Mutating a minibinder against a DUF4426 domain-containing protein from Pseudoalteromonas luteoviolacea

Target sequence: MKGALPSFLILFLESCMPSNVYDAPKTMDLIAKTEAAAPHSIYGVYRFKVKSAARRGSVVFLNTEDDYRDRRSVAIVLDLEEIKQLTKLHRQSPEVFFLNKQVEVVGEAYRAKVNLYCLPGVKPTQYYYQTRISIQHYDFIKVINEIGEVT

Starting binder: MELTPKQQALLERMRELLIELGASPEDLEGVLAAFVEDMREAFSADPDGNFRVRVDATELPDGTKLYEWEIPNISSFRNLAQ

The predicted pose of the binder on its target:
Amino acid sequence: MKGALPSFLILFLESCMPSNVYDAPKTMDLIAKTEAAAPHSIYGVYRFKVKSAARRGSVVFLNTEDDYRDRRSVAIVLDLEEIKQLTKLHRQSPEVFFLNKQVEVVGEAYRAKVNLYCLPGVKPTQYYYQTRISIQHYDFIKVINEIGEVT
Amino acid sequence: MELTPKQQALLERMRELLIELGASPEDLEGVLAAFVEDMREAFSADPDGNFRVRVDATELPDGTKLYEWEIPNISSFRNLAQ
Repeated sequence: MKGALPSFLILFLESCMPSNVYDAPKTMDLIAKTEAAAPHSIYGVYRFKVKSAARRGSVVFLNTEDDYRDRRSVAIVLDLEEIKQLTKLHRQSPEVFFLNKQVEVVGEAYRAKVNLYCLPGVKPTQYYYQTRISIQHYDFIKVINEIGEVT
Repeated sequence: MELTPKQQALLERMRELLIELGASPEDLEGVLAAFVEDMREAFSADPDGNFRVRVDATELPDGTKLYEWEIPNISSFRNLAQ
């Protein structure tokens, strides 16, 4: 069911924005597109299996690879408000609930600049880039089955 | 050099998050100084931007502490139909 529009995406029909549906085999295409679009984001519908997940500080990361440092990894990022609402909805933290599930996300894919600071501070400040997907509302991430239907 | 109200709010948010992550007073001072530089750069590119901060801290096996952050401009994440 590649390319199927999710029902909540229909609420954005007045948008002139095309829908983008990305499967896990196409994550390198997404990464290339987001790097070309930087600093702008790409709004779209993204479908991935969550292969690893963790709560890290103020954020939950849902990653498309077992190793989040893998160059092919894309991360769905959930901030505290989404974490709170998804935990309430599913009665589990999102990093536990979504792990090993196929998900559909409606949101913004972007090239994140991640700054690094090592202490004790003899090392200079460094950075790396990662493709991340941010959502505007907790209801914009859902579990789907293999044919793309919300479950 | 004087911070705007938006910059001050973002700095205070970063301070709160670093304290929640267990940053010592010494770590806090160093990390916040580096963060202010990044924050000023972000605002110079978009002075009216709506910025968030996401931060994480990790202790490496040798005891070195690693802080990672991004400062996303959520106003640039607006729907493409504008």

All structures and binding outcomes here were computed predictions, not measurements.

Round 1. A34P/D38N/V55E/A57V changed binder Ala34, which rested on target Tyr117, Asp38, which hydrogen-bonded to target Asn115, and two strand residues near target Arg56. The variant was predicted to perform far worse than the current lead, the starting binder. No reliable complex emerged. Proline may have disrupted the second helix, though no mutation was isolated.

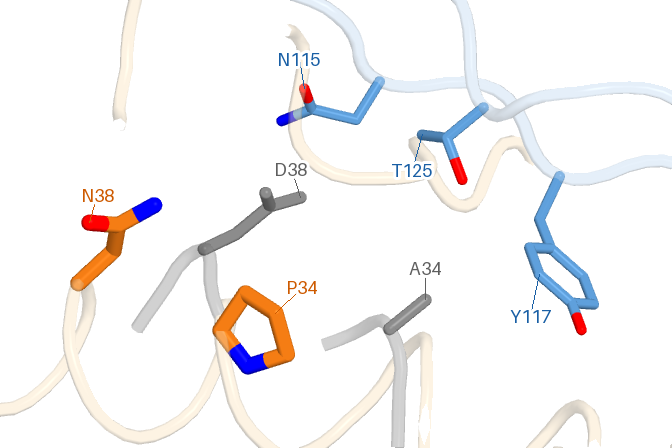
A34P/D38N overlaid on the earlier pose near target Asn115 and Tyr117, with old side chains gray, new ones orange and target residues blue. Throughout, dashed lines are the polar contacts of just the one model drawn; the discussion ignores those that don't recur across predictions.

Round 2. In D27W/G30W/A34L/F77H, the binder's original helix residues lay by target Tyr117 and Leu119, and its loop residue Phe77 sat against target Ser41, Glu108, Tyr110 and Ser134. Adopting these mutations brought a large predicted loss of binding. Trp27 and Leu34 still reached the target, but His77 made no lasting contact, so vacating that patch plausibly contributed.

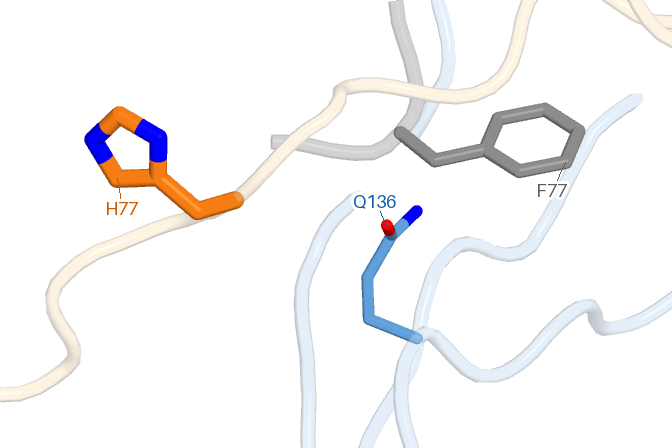
F77H near target Gln136, with the old binder overlaid on the new pose.

Round 3. K65T replaced a lysine in the binder's second strand whose backbone hydrogen-bonded to target Leu119. Predicted binding strength seemed level with the current lead, which stayed. Thr65 lost that bond and only grazed target Tyr117 and Cys118, suggesting that this end of the strand pairing was dispensable.

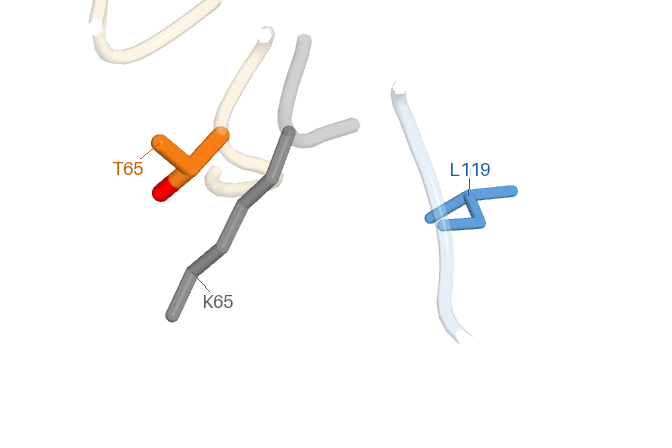
K65T beside target Leu119.

Round 4. V55I/Y67E/E68A/L80F altered two peripheral binder residues along with Tyr67, backbone-paired with target Tyr117, and Glu68, which touched target Leu116 and hydrogen-bonded to target Tyr128. Predicted affinity fell far below the current lead's. The complex could not be modelled with confidence; losing the aromatic ring at 67 may have unsettled the pairing strand.

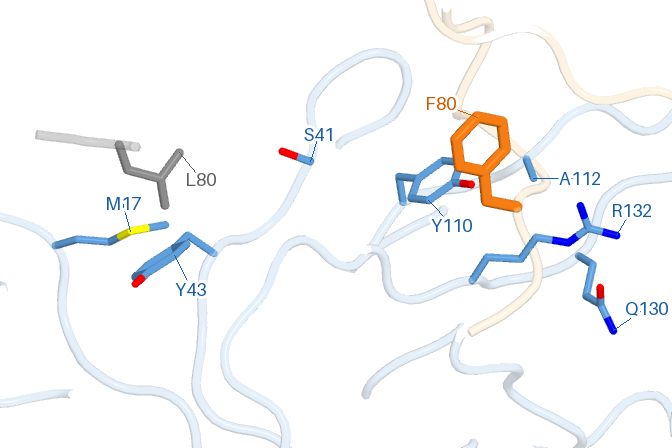
L80F overlaid on the earlier pose near target Ser41, Tyr43 and Tyr110.

Round 5. K65M again replaced the binder lysine paired with target Leu119. The variant was predicted to engage the target about as strongly as the current lead, and was not kept. The backbone bond disappeared again, while binder Leu66 picked up target Cys118. Position 65 apparently did not need its charge.

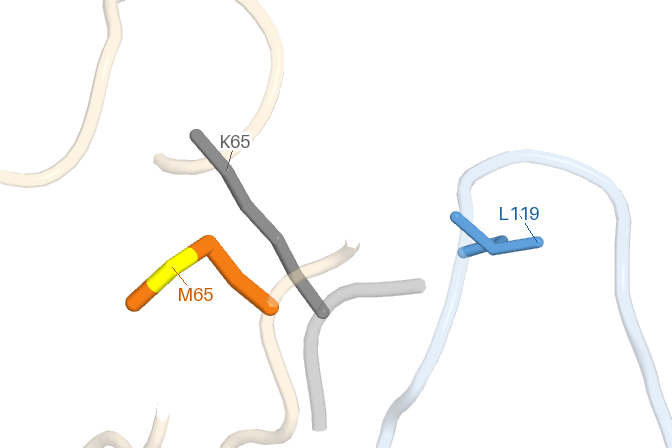
K65M beside target Leu119.

Round 6. L80M changed a binder loop residue with no stable target contact. The result was modelled as about as tight a binder as the current lead, which remained. Met80 reached target Tyr43 and the backbone of binder Arg78 bonded to target Glu108, but these peripheral additions seemed to matter little.

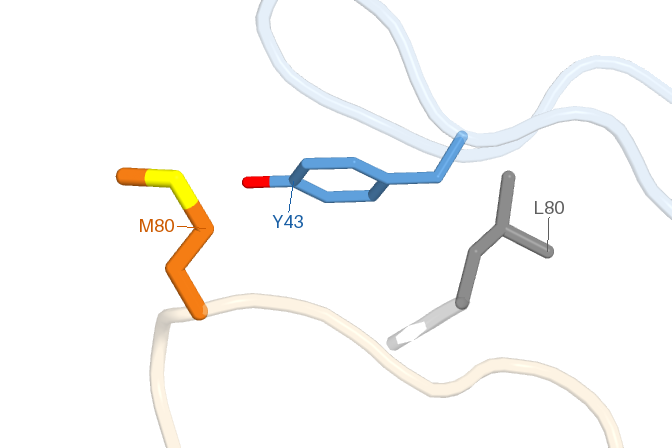
L80M near target Tyr43, with the old binder overlaid on the new pose.

Round 7. A81Q lengthened a binder loop residue that brushed target Ser15. The variant was predicted to perform on par with the current lead and was set aside. Gln81 found no consistent partner, as might be expected beside the chain's end.

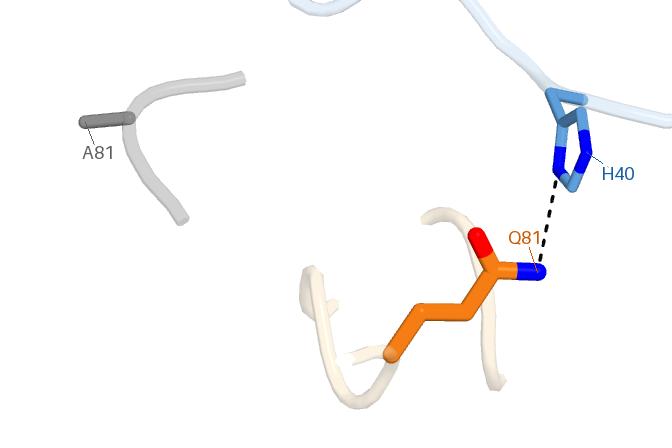
A81Q near target His40, with the old binder overlaid on the new pose.

Round 8. D56E/A57G/L66D/Y67K spanned both binder strands: Asp56 formed a salt bridge with target Arg56, Ala57 lay nearby, and Leu66 and Tyr67 met target Leu116 and Tyr117. Taking on this set meant a severe predicted loss of binding. No dependable pose resulted. Charges against hydrophobic partners, or a strand-loosening glycine, could have been responsible.

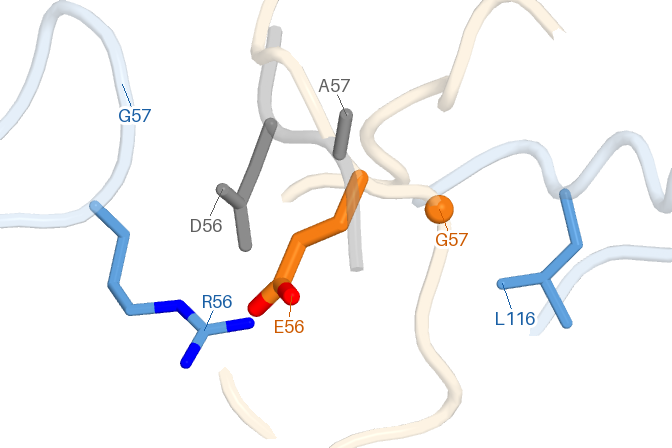
D56E/A57G overlaid on the earlier pose near target Arg56, Gly57 and Leu116.

Round 9. R13S/V55A/K65H/E68R changed binder Arg13 and Val55, both marginal contacts, Lys65 beside target Leu119, and Glu68 against target Leu116 and Tyr128. Predicted binding strength seemed lower than for the current lead. The binder shifted, and its Val31 and Ala34 left target Tyr117. Arg68 lay close to target Arg56, so repulsion may have contributed.

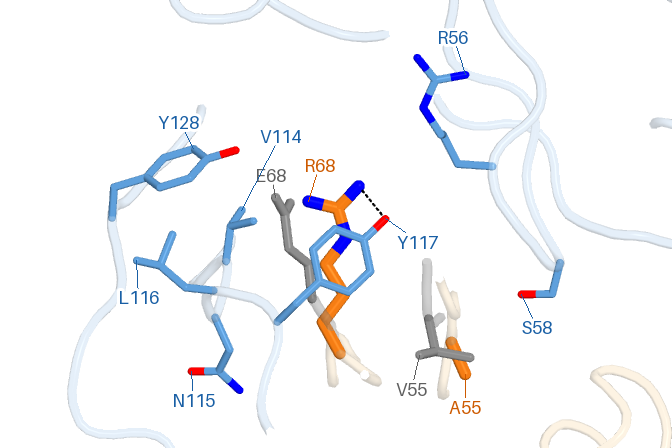
E68R and V55A near target Arg56, Ser58 and Tyr117.

Round 10. R54D reversed a charge in the binder's first strand, where Arg54 lay across target Val59 and Val77, formed a salt bridge with target Asp79, and hydrogen-bonded to target Tyr110 and Ser134. Predicted affinity was greatly diminished versus the current lead. Asp54 retained only the Val59 contact. The site evidently suited a long cation, whose stem could cover the valines while its tip reached the polar groups.

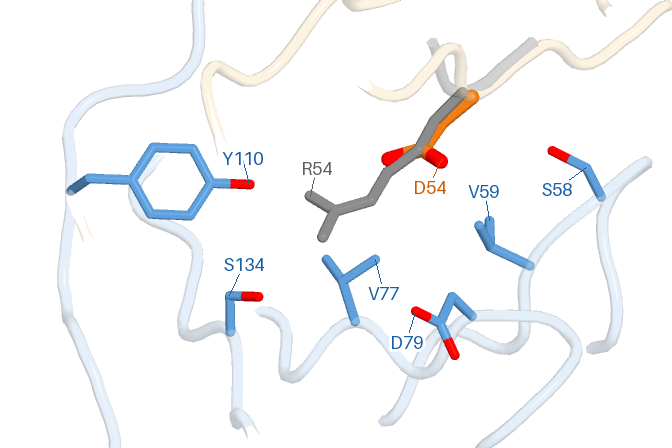
R54D among target Val59, Val77, Asp79, Tyr110 and Ser134.

Round 11. R13Q/E68H/E70D/R78K changed the binder's two peripheral arginines, Glu68 on target Leu116, and Glu70, which hydrogen-bonded to target Tyr110 and formed a salt bridge with target Arg132. The variant was predicted to engage the target much less strongly than the current lead. Asp70 kept both bonds but no longer lay against those side chains, and His68 lost target Tyr128. Shortening position 70 was one possible cause.

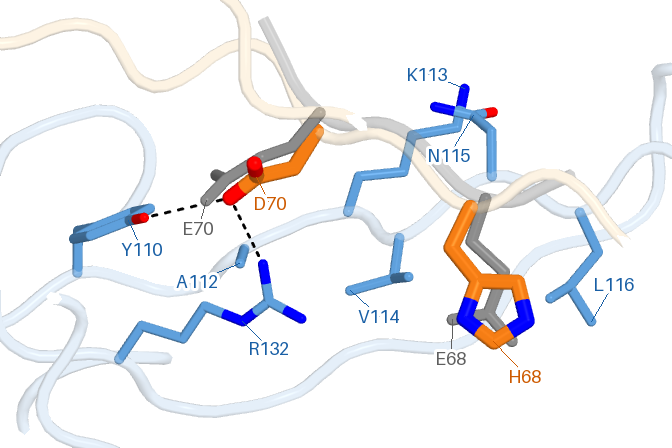
E70D and E68H near target Tyr110, Leu116 and Arg132.

Round 12. V31Y/L66A/E70Q/F77Y altered binder Val31 on target Tyr117, Leu66 on target Leu116, Glu70 at target Arg132, and Phe77 on the patch around target Tyr110. The result was modelled as a far looser binder than the current lead. No credible complex formed, leaving the cause unresolved, although glutamine could not have kept the salt bridge.

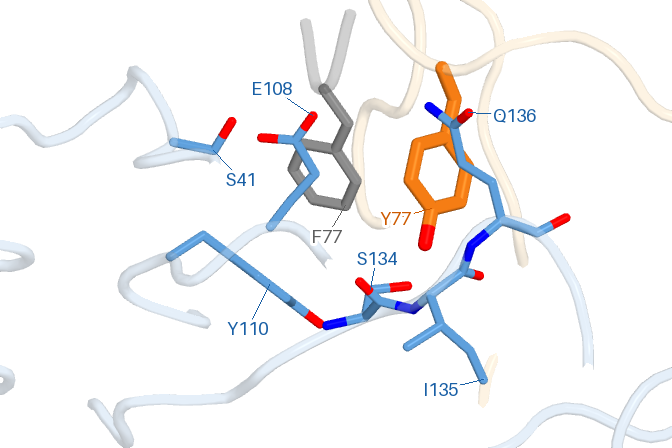
F77Y overlaid on the earlier pose near target Ser41, Glu108, Tyr110 and Ser134.

Round 13. L80I revisited the binder loop leucine that lacked a stable partner. Its predicted performance matched the current lead's, and it was not kept. Like methionine, isoleucine reached target Tyr43 without evident benefit.

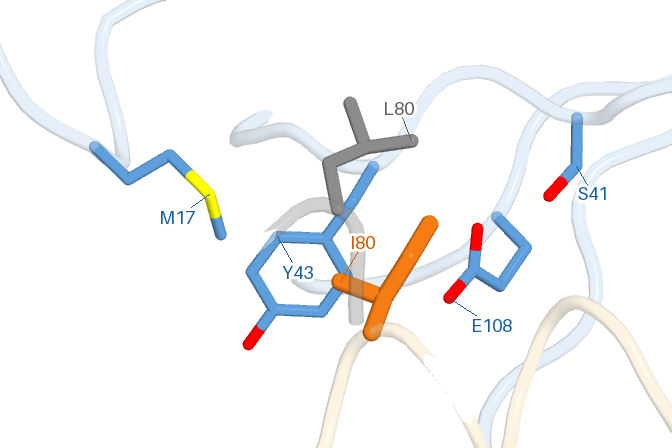
L80I near target Ser41, Tyr43 and Glu108.

Round 14. E68M removed the binder carboxylate that bonded to target Tyr128 beside Leu116. Making this swap left predicted binding essentially unchanged, and the current lead stayed. Met68 lay against target Val114 and Leu116, so hydrophobic contact may have offset the lost bond.

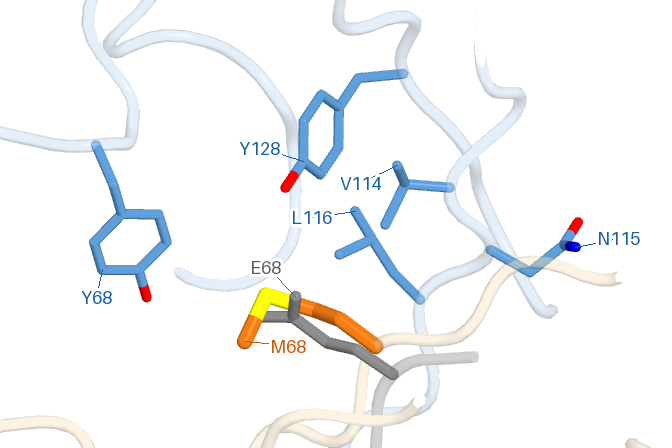
E68M near target Val114, Leu116 and Tyr128.

Round 15. D27F/V31A/R54H/D56S changed binder Asp27 and Val31, on target Leu119 and Tyr117, and Arg54 and Asp56, salt-bridged to target Asp79 and Arg56. Predicted binding strength came out below the current lead's. Phe27 spread across target Tyr117 through Pro120, and Ser56 reached target Phe61. His54 kept the valine contacts but lost arginine's polar bonds, a likely cost given round 10.

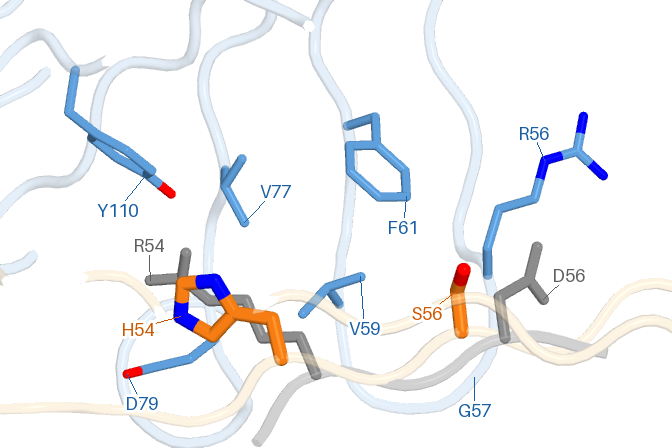
R54H/D56S near target Arg56, Val59, Phe61 and Asp79.

Round 16. F77W enlarged the binder ring resting on target Ser41, Glu108, Tyr110 and Ser134. Predicted affinity improved, and the variant became the current lead. Trp77 preserved those contacts and added a hydrogen bond to Ser41, while the backbone of binder Arg78 bonded to Glu108. A broad ring with a hydrogen-bond donor appeared to suit this partly polar patch.

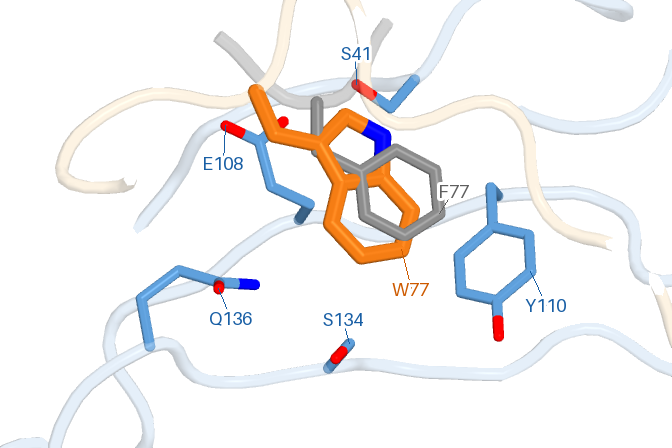
F77W against target Ser41, Glu108, Tyr110 and Ser134.

Round 17. D38N/D56V/T64S/W69Y changed binder Asp38, bonded to target Asn115; Asp56, now only resting on target Arg56; Thr64, near target Leu119; and Trp69, against target Asn115 and Tyr117. The variant was predicted to engage the target more strongly and became the current lead, retaining F77W. Val56 contacted target Arg56, Val59 and Phe61. Tyr69 kept the backbone bond to Asn115, binder Tyr67 settled against Tyr117, and Asn38 lost its hydrogen bond. Hydrophobic coverage by strand-favoring valine was a plausible benefit, but the four mutations could not be separated.

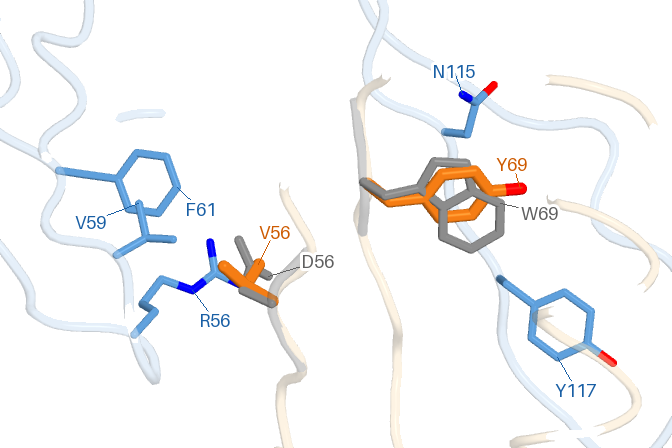
W69Y and D56V near target Arg56, Val59, Phe61, Asn115 and Tyr117.

Round 18. E70Y replaced the binder glutamate bonded to target Tyr110 and Arg132. The result was modelled as a much looser binder than the current lead. Tyr70 added contacts with target Ala112 and Val114 but lost the salt bridge, and binder Arg54 and Trp77 both lost hold of Tyr110. The ring probably disturbed its neighbors as well as removing a useful charge.

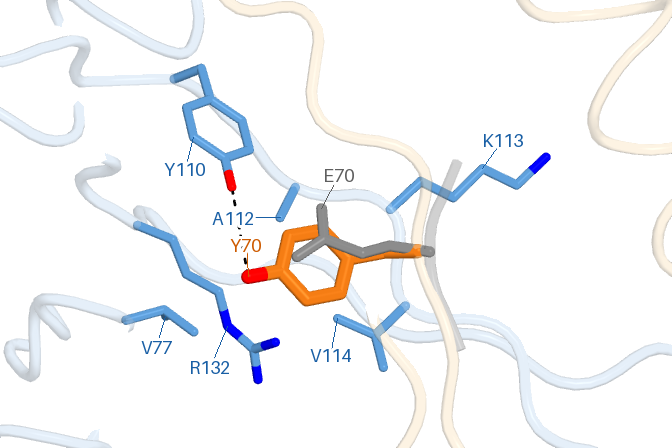
E70Y among target Tyr110, Ala112, Val114 and Arg132.

Round 19. L66V/Y67F/R78M/N79I changed binder Leu66 and Tyr67, against target Leu116 and Tyr117, Arg78, on target Tyr43 and Glu108, and Asn79, near target Gln136. The variant was predicted to perform far worse than the current lead. Phe67 kept only its backbone bond, Met78 hardly reached Tyr43, and binder Trp77 lost target Tyr110 and Ser134. The loop mutations may have displaced that tryptophan.

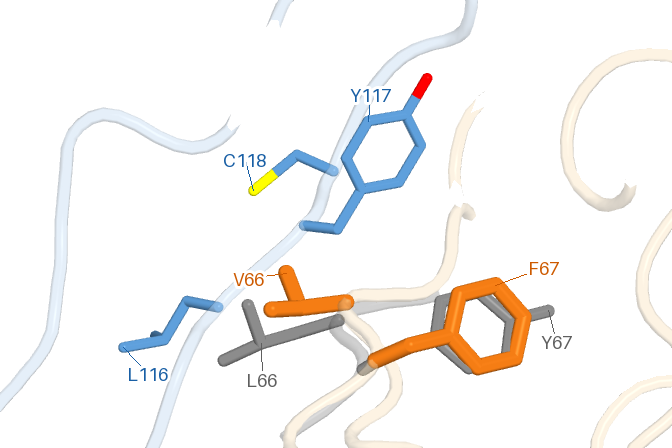
Y67F and L66V beside target Leu116, Tyr117 and Cys118.

The best design came from round 17 and carried D38N/D56V/T64S/W69Y/F77W. It had a confidently modelled interface and far better predicted binding than the starting binder.

Final binder: MELTPKQQALLERMRELLIELGASPEDLEGVLAAFVENMREAFSADPDGNFRVRVVATELPDGSKLYEYEIPNISSWRNLAQ

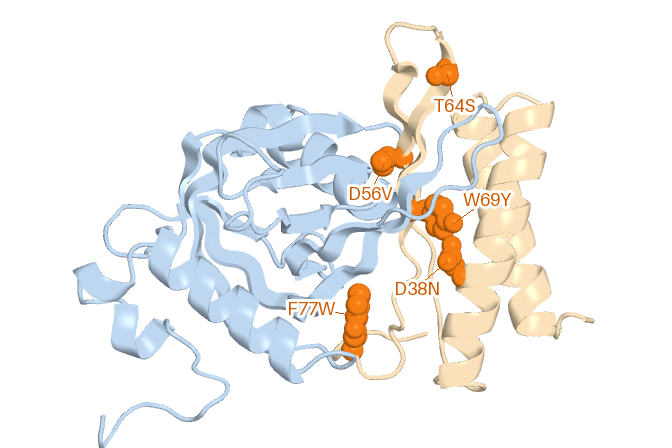
The whole final complex, with the target pale blue, the binder pale orange and changed side chains as orange spheres.

The predictions favored a binder strand paired through positions 67 and 69 with target Tyr117 and Asn115, supported by Leu66 on target Leu116 and by helix residues Val31 and Ala34 on Tyr117. Around target Tyr110 they favored three binder side chains: arginine at 54 to reach target Asp79, glutamate at 70 to meet target Arg132, and tryptophan at 77 to bond with target Ser41. Valine at binder position 56 appeared to suit target Val59 and Phe61, though it was tested only in combination. Binder positions 65, 80 and 81 tolerated single substitutions without gain, as did methionine at 68. The clearest things to avoid were an acid at 54 and a bulky ring at 70. Proline in the second helix, charges at 66 or 67, and arginine at 68 were also suspect, on evidence from combined mutations only.